Designing an antibody against a RelE/ParE family toxin

A site built from strands, helices and loops poses a mixed chemical problem. Its nonpolar side chains lie among charged and polar ones, so a binder must cover oily surface without stripping polar groups of water and leaving them unpaired. Here the target is a RelE/ParE family toxin of a type II toxin-antitoxin system, possibly a single domain of it, and the binder is an antibody Fv.

Target sequence: MTYKVILSTEVSQAIDSIHGYITTVLLSPQSAKNTVARILDGLKSLETFPEAGFDADEKIGLKINSKYPTRGKIIGQYILLYFIDQAQKTVFLSHLFHTKSDYVTLLQSKNNKNSKSSF

Starting design: VH: EVQLVQSGAEVKKPGESLKISCKGSGYTDDVPSIGWVRQMPGKGLEWMGDILLTFEPITYSEKFKVQVTISADKSISTAYLQWSSLKASDTAMYYCARLTQLQTFLSPIDVDYWGQGTLVTVSS VL: DIVMTQTPLSLSVTPGQPASISCRSSQSLYLILGSNQLHWYLQKPGQSPQLLIYKGSNRASGVPDRFSGSGSGTDFTLKISRVEAEDVGVYYCSQSAKRPRTFGQGTKVEIK

Predicted complex (target, then binder):
Amino acid sequence: MTYKVILSTEVSQAIDSIHGYITTVLLSPQSAKNTVARILDGLKSLETFPEAGFDADEKIGLKINSKYPTRGKIIGQYILLYFIDQAQKTVFLSHLFHTKSDYVTLLQSKNNKNSKSSF
Amino acid sequence: EVQLVQSGAEVKKPGESLKISCKGSGYTDDVPSIGWVRQMPGKGLEWMGDILLTFEPITYSEKFKVQVTISADKSISTAYLQWSSLKASDTAMYYCARLTQLQTFLSPIDVDYWGQGTLVTVSS
Amino acid sequence: DIVMTQTPLSLSVTPGQPASISCRSSQSLYLILGSNQLHWYLQKPGQSPQLLIYKGSNRASGVPDRFSGSGSGTDFTLKISRVEAEDVGVYYCSQSAKRPRTFGQGTKVEIK
């Protein structure tokens, strides 16, 4: 039985931003198409292999979700963060970042905003 | 079929706390997300925020982030909207809406059901 | 936030005549995985909103084919080919392309 894969708005937007950057800034429309196709293949693989990622909580050094371990998957130059619910056979794709970005700081910024504390 | 049943109308005084509920039933879909919408008297619809019941990520519209708290209890399929200290300007109709956050490669569907609304009146 | 602008804000229509409502967004609503994230709702007097059109042009279940949606990117249109008495209410466009979700101001449709 396969898992259902739910894309967050954040991941959907990230894919559009990646495509747009490669197309308009790097002026490489074919590379943009290829990159998006590679990302989509990586996302789709989680329907069958949800456990194939790694434990991202340890790498990040913080917990994004109090109930679910954070899984990570490297897809080309991008890191996908996601959660698994085994009982519902569901995967939630939480974030997609460039591996060289300061995504730990970005995640801390969002957590502070939601907790109504600054940092 | 799918139903969203909201708690009853409330009459409150400024400074009081309040928690209203939205209970879902008849779910045949995957993982529901519940959003909250405000409609002030004679005004349009304003999205306040939403919560996905299973993983419980919450998104607030910036306007409402400090005014309300959104929460859920997945075990009873219920989402909540609460105020710690009501103001007269909180007088409005509040709707919950089910969001299918399922953006699969096949057929994502957005909002498909609305609750009946909860009228909150805040006056001295 | 994405600003949604509806025109007109009020519309008075003779029964059986067509009606058209425009919705313009401050940025494109098209997503590679989600298509156009633009939806139309009708709120009849005293009722909760109900979905009419999703993703620009798809009619929700039970919605008569006199309702149609068109447009792409930033410009969208809802058309009612023949307005009936039961179509009275306030029509809202809404976007789900970028959080937070936002609504247009609404277009009140009345029968004259």

All structures and outcomes here are computed predictions, and none comes from an experiment. Numbering runs sequentially along each chain, not by an antibody convention. Each step alters the working design, the best so far, and is compared with it.

Problem. What does heavy-chain Q103M do in CDR-H3?

Solution. Predicted affinity is essentially unchanged, and the change is dropped. Glutamine only grazes target Val5 and Leu7, and methionine only grazes target Val5 and Ile6. With so little contact, the polarity of this side chain probably matters little.

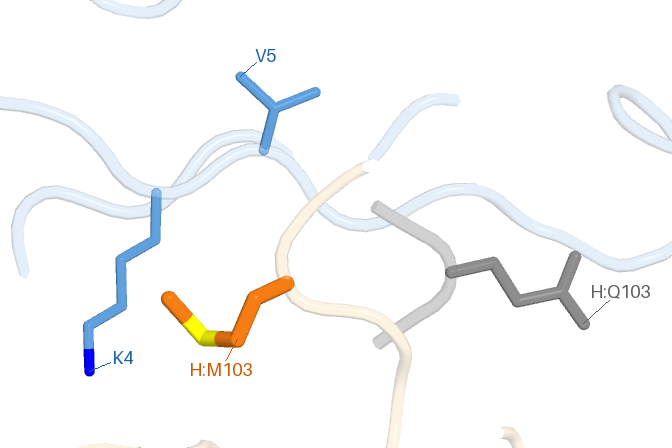
Heavy-chain Q103M near target Lys4 and Val5, with the old side chain in gray laid onto the new pose, the new one in orange and the target in blue. Throughout, dashed lines are the polar contacts of just the one model drawn; a bond that most other predictions lack is treated as absent in the text.

Problem. How does heavy-chain T54L + light-chain I32N fare?

Solution. The pair is predicted to destabilize the complex severely and is discarded. In CDR-H2, Thr54 rests against target Asp85 and hydrogen-bonds to target Gln88. In CDR-L1, Ile32 lies against target Asp16 and His19, with a backbone hydrogen bond to the former. The variant cannot be placed reliably on the target. Losing either the hydroxyl or isoleucine's nonpolar bulk could be responsible.

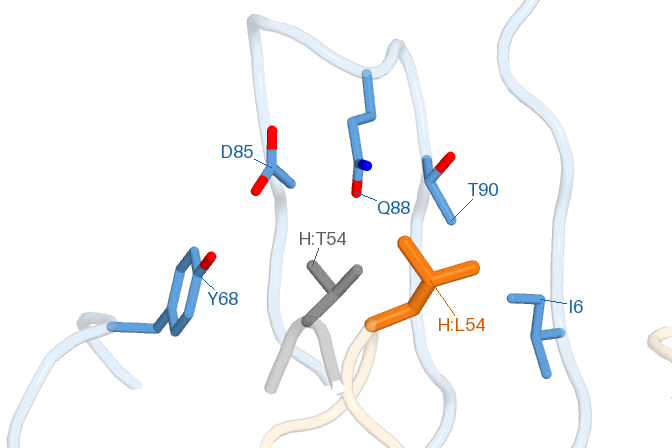
Heavy-chain T54L, laid onto the earlier pose, near target Tyr68, Asp85 and Gln88.

Problem. What follows from heavy-chain T104S in CDR-H3?

Solution. It scores level with the working design, so threonine stays. Both residues merely brush target Val5, which suggests that threonine's methyl group contributes little in this setting.

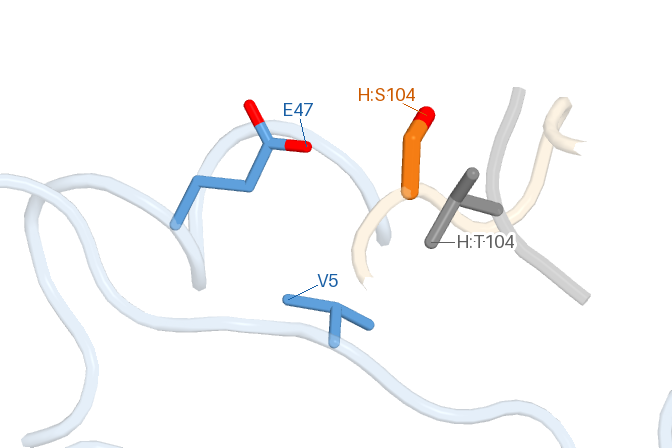
Heavy-chain T104S beside target Val5 and Glu47.

Problem. What is the effect of heavy-chain F55N + T104L?

Solution. Predicted affinity decreases sharply, and neither change is kept. Phe55 of CDR-H2 nestles among target Tyr68, Phe83, Ile84, Asp85, Thr90 and Phe92, while its backbone hydrogen-bonds to target Asn65. Heavy-chain Thr104 has only its glancing contact with target Val5. No dependable pose emerges for the variant. A small amide seems a poor substitute for the enclosed ring, but the leucine may also contribute.

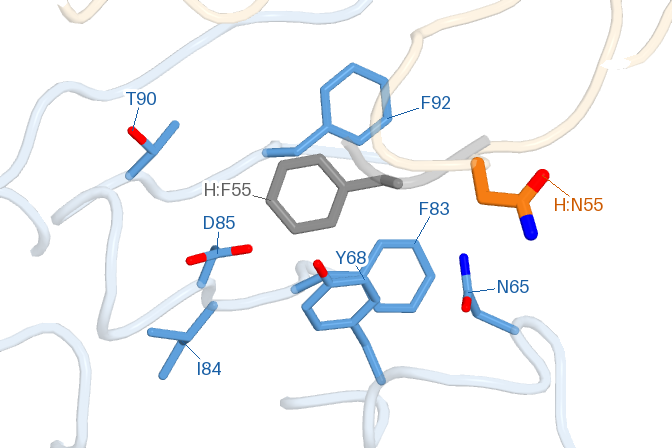
Heavy-chain F55N, laid onto the earlier pose, among target Tyr68, Phe83 and Phe92.

Problem. How does heavy-chain L106S in CDR-H3 compare?

Solution. It is predicted to stabilize the complex and joins the working design. Leucine has no lasting target contact, whereas serine just reaches target Glu47. Elsewhere, heavy-chain Tyr60 meets target Lys116 and light-chain Ile32 meets target Ile15. A smaller, polar residue may let the loop settle, though serine's own contact hardly explains the gain.

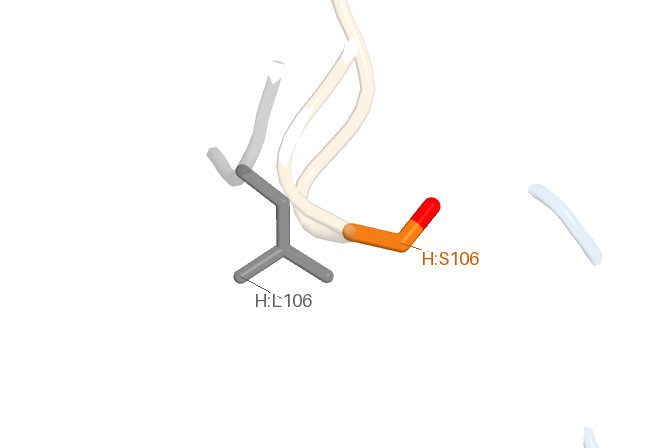
Heavy-chain L106S, with no target residue near enough to draw.

Problem. What does light-chain R99N do in CDR-L3?

Solution. Predicted affinity increases, and the change is carried forward. Arginine lies against target Thr9 and forms a salt bridge with target Glu10. Asparagine keeps the first contact and gives up the bridge, while heavy-chain Phe55 gains contact with target Val91. The contacts offer no clear cause, but a salt bridge may not repay the cost of immobilizing and partly dehydrating a long, charged side chain.

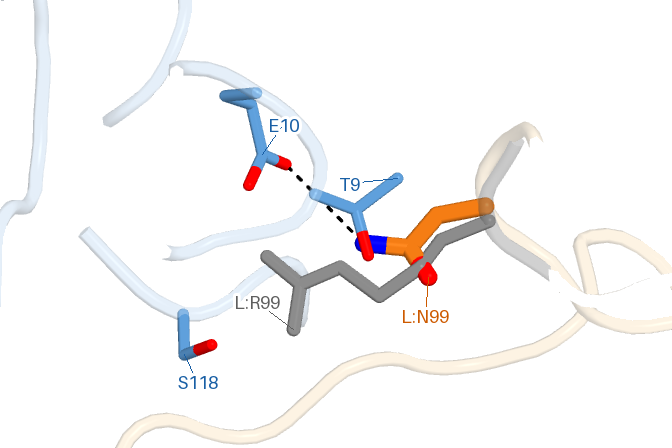
Light-chain R99N near target Thr9, Glu10 and Ser118.

Problem. What comes of heavy-chain F105Y in CDR-H3?

Solution. It scores about the same, and phenylalanine remains. Both rings sit against target Val5, Leu43 and Lys44, and both residues share a backbone-to-backbone hydrogen bond with that valine. Tyrosine trades contact with target Leu7 for target Glu47, so the patch appears to accept a hydroxyl without rewarding it.

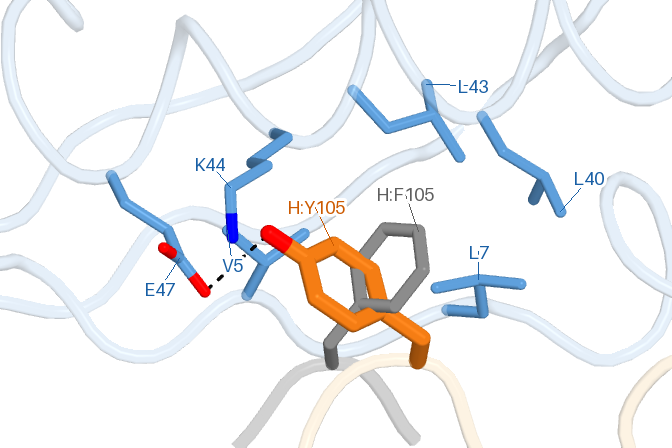
Heavy-chain F105Y among target Val5, Leu7, Leu43, Lys44 and Glu47.

Problem. How does heavy-chain P57V + T104S fare?

Solution. The pair is expected to enhance affinity, and both changes enter the working design. In CDR-H2, valine keeps proline's contact with target Phe92 but loses target Phe119. Heavy-chain Thr104 only skims target Lys4 and Val5, whereas serine settles against that lysine and hydrogen-bonds to the valine's backbone and to target Glu47. Heavy-chain Thr54 also gains a backbone hydrogen bond to target Tyr68, and heavy-chain Glu56 meets target Lys67.

The new hydrogen bonds are a plausible cause, yet T104S alone makes no appreciable difference in the starting design. The gain could come from the valine, from the pair, or from serine acting with the changes adopted since.

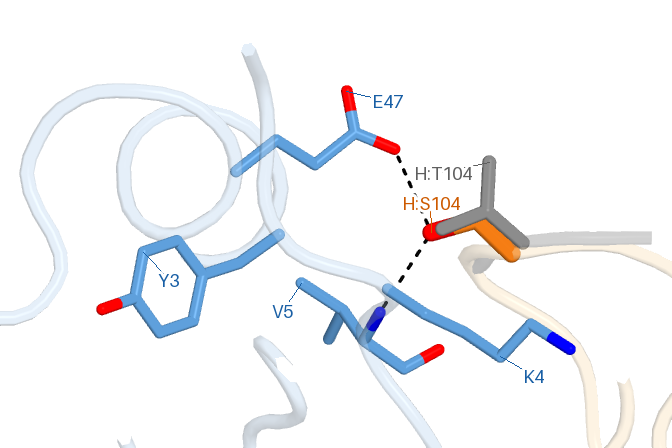
Heavy-chain T104S beside target Tyr3, Lys4, Val5 and Glu47.

Problem. What is the effect of light-chain L33W in CDR-L1?

Solution. It is expected to reduce affinity, so leucine stays. Leucine fits against target Leu7, Ile15 and Leu40, and tryptophan loses the isoleucine. Although heavy-chain Phe105 gains contact with target Leu7, CDR-H3 loses hydrogen bonds from Ser104 to target Glu47 and from the backbones of Phe105 and Ser106 to target Val5 and Leu7. The indole may be too bulky for this nonpolar patch, disturbing the neighbouring loop.

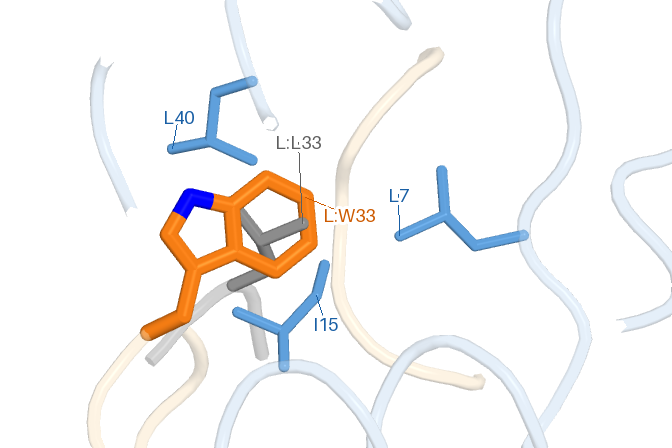
Light-chain L33W against target Leu7, Ile15 and Leu40.

Problem. What follows from heavy-chain D29F + P32G in CDR-H1?

Solution. The variant scores far below the working design and is dropped. Neither position holds a steady target contact before or after, yet the pose shifts. Heavy-chain Val31 leaves target Ile6 and Thr90, and heavy-chain Leu52 leaves target Phe92, which heavy-chain Thr54 now touches. Replacing rigid proline with flexible glycine may loosen the loop, though the new phenylalanine could also reshape it.

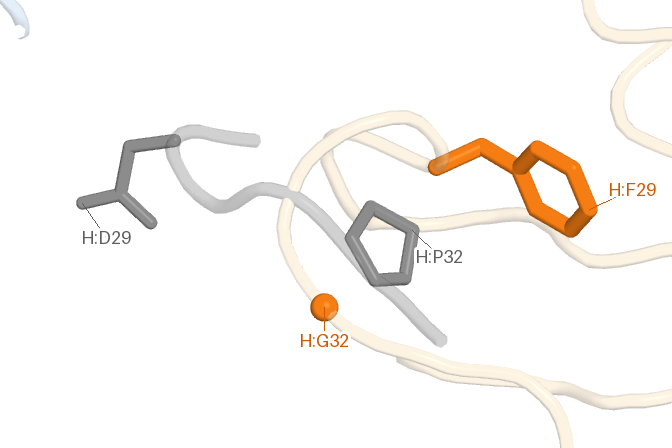
Heavy-chain D29F + P32G, with the old binder laid onto the new pose and no target residue near enough to draw.

Problem. How does heavy-chain F105W compare?

Solution. Predicted affinity holds roughly steady, and the change is not adopted. Tryptophan keeps phenylalanine's neighbours, reaches target Leu7 and hydrogen-bonds to target Glu47. However, heavy-chain Ser104 loses its bond to that glutamate, and the loop's backbone bonds to target Val5 and Leu7 disappear. Gains and losses seem to cancel.

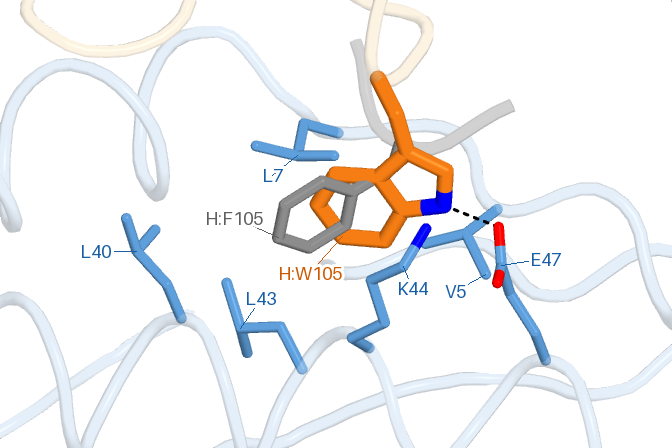
Heavy-chain F105W among target Val5, Leu7, Leu43, Lys44 and Glu47.

Problem. What comes of heavy-chain F105M + light-chain L31K?

Solution. The pair scores on a par with the working design, which stays as it is. Methionine reproduces phenylalanine's contacts, backbone bond included, suggesting that a ring is optional here. In CDR-L1, leucine's contact with target Asp16 gives way to a hydrogen bond from lysine to target Gln13. Backbone bonds are lost from light-chain Ala97 to that glutamine and from heavy-chain Ser106 to target Leu7. The two changes could each be neutral or could offset one another.

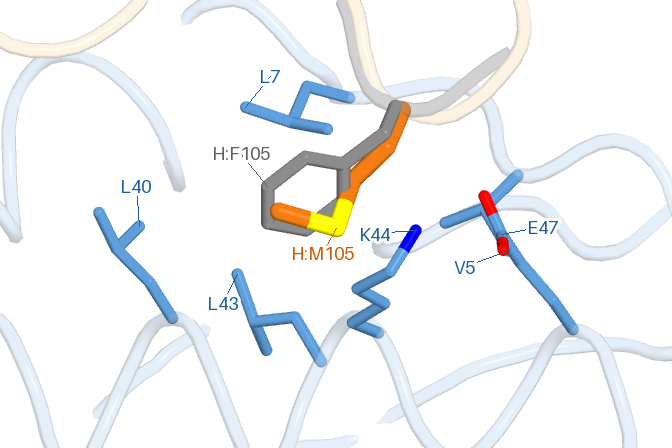
Heavy-chain F105M among target Val5, Leu43 and Lys44.

Problem. What does heavy-chain F55V do?

Solution. It is predicted to destabilize the complex greatly and is rejected. Of the ring's target neighbours, valine retains only Tyr68 and Phe92, and the backbone bond to target Asn65 goes. Hydrogen bonds from heavy-chain Thr54 to target Gln88 and from light-chain Asn99 to target Glu10 also vanish. This single change implies that being nonpolar is not enough, and that the pocket needs the ring's size or shape.

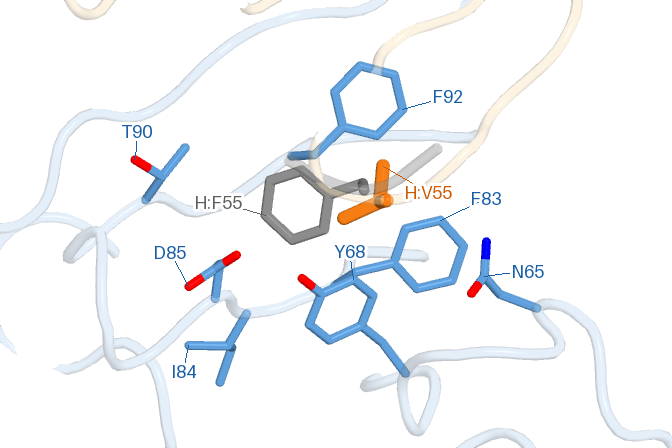
Heavy-chain F55V among target Asn65, Tyr68, Phe83 and Phe92.

Problem. What is the effect of heavy-chain F55E?

Solution. Predicted affinity decreases steeply, and phenylalanine stays. The variant has no trustworthy pose, so its contacts are unknown. In the ring's place, glutamate would bury a negative charge among aromatic side chains and beside target Asp85, which is probably costly.

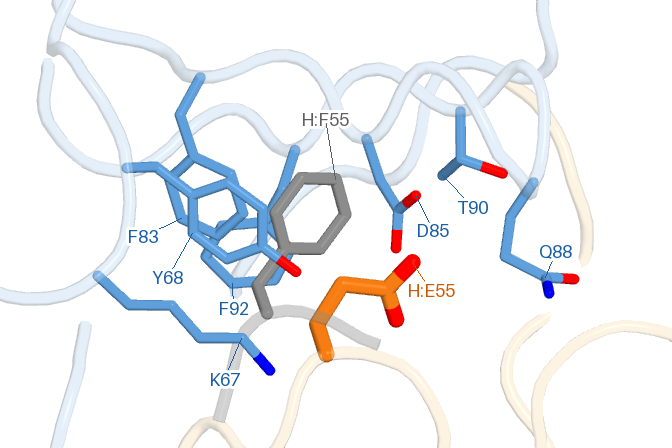
Heavy-chain F55E, laid onto the earlier pose, near target Tyr68, Phe83, Asp85 and Phe92.

The best design overall carries heavy-chain P57V + T104S + L106S and light-chain R99N. It scores far above the start, and its interface is predicted with confidence.

Final design: VH: EVQLVQSGAEVKKPGESLKISCKGSGYTDDVPSIGWVRQMPGKGLEWMGDILLTFEVITYSEKFKVQVTISADKSISTAYLQWSSLKASDTAMYYCARLTQLQSFSSPIDVDYWGQGTLVTVSS VL: DIVMTQTPLSLSVTPGQPASISCRSSQSLYLILGSNQLHWYLQKPGQSPQLLIYKGSNRASGVPDRFSGSGSGTDFTLKISRVEAEDVGVYYCSQSAKNPRTFGQGTKVEIK

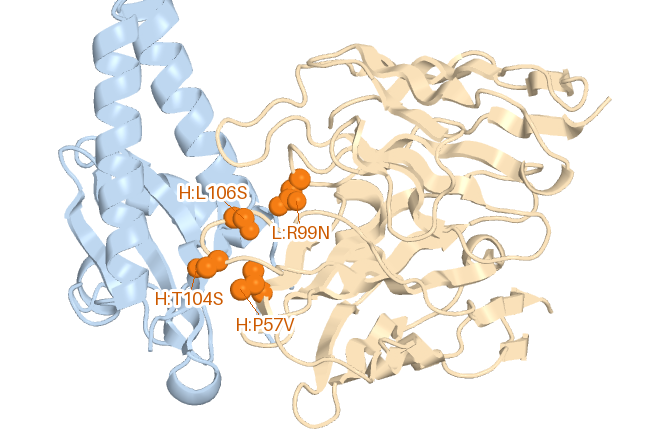
The whole final complex, with the target pale blue, the binder pale orange and the side chains that differ from the start as orange spheres.

Against this target, the predictions favor phenylalanine at heavy-chain 55, filling the pocket lined by target Tyr68, Phe83 and Phe92, with heavy-chain Thr54 hydrogen-bonding alongside. Along the target strand from Lys4 to Leu7, they favor small, polar serines at heavy-chain 104 and 106, the former adopted together with heavy-chain Val57. Between the serines belongs a sizeable, mostly nonpolar residue, with phenylalanine, tyrosine, tryptophan and probably methionine serving about equally. In the light chain, they prefer leucine to tryptophan at 33 and neutral asparagine to arginine at 99.

They argue against small or charged replacements for heavy-chain Phe55, and against swapping the polar heavy-chain Thr54 and nonpolar light-chain Ile32 together for residues of the opposite character. They also favor leaving the heavy-chain Asp29 and Pro32 pair intact, since residues with no steady target contact may still position those that carry the interface.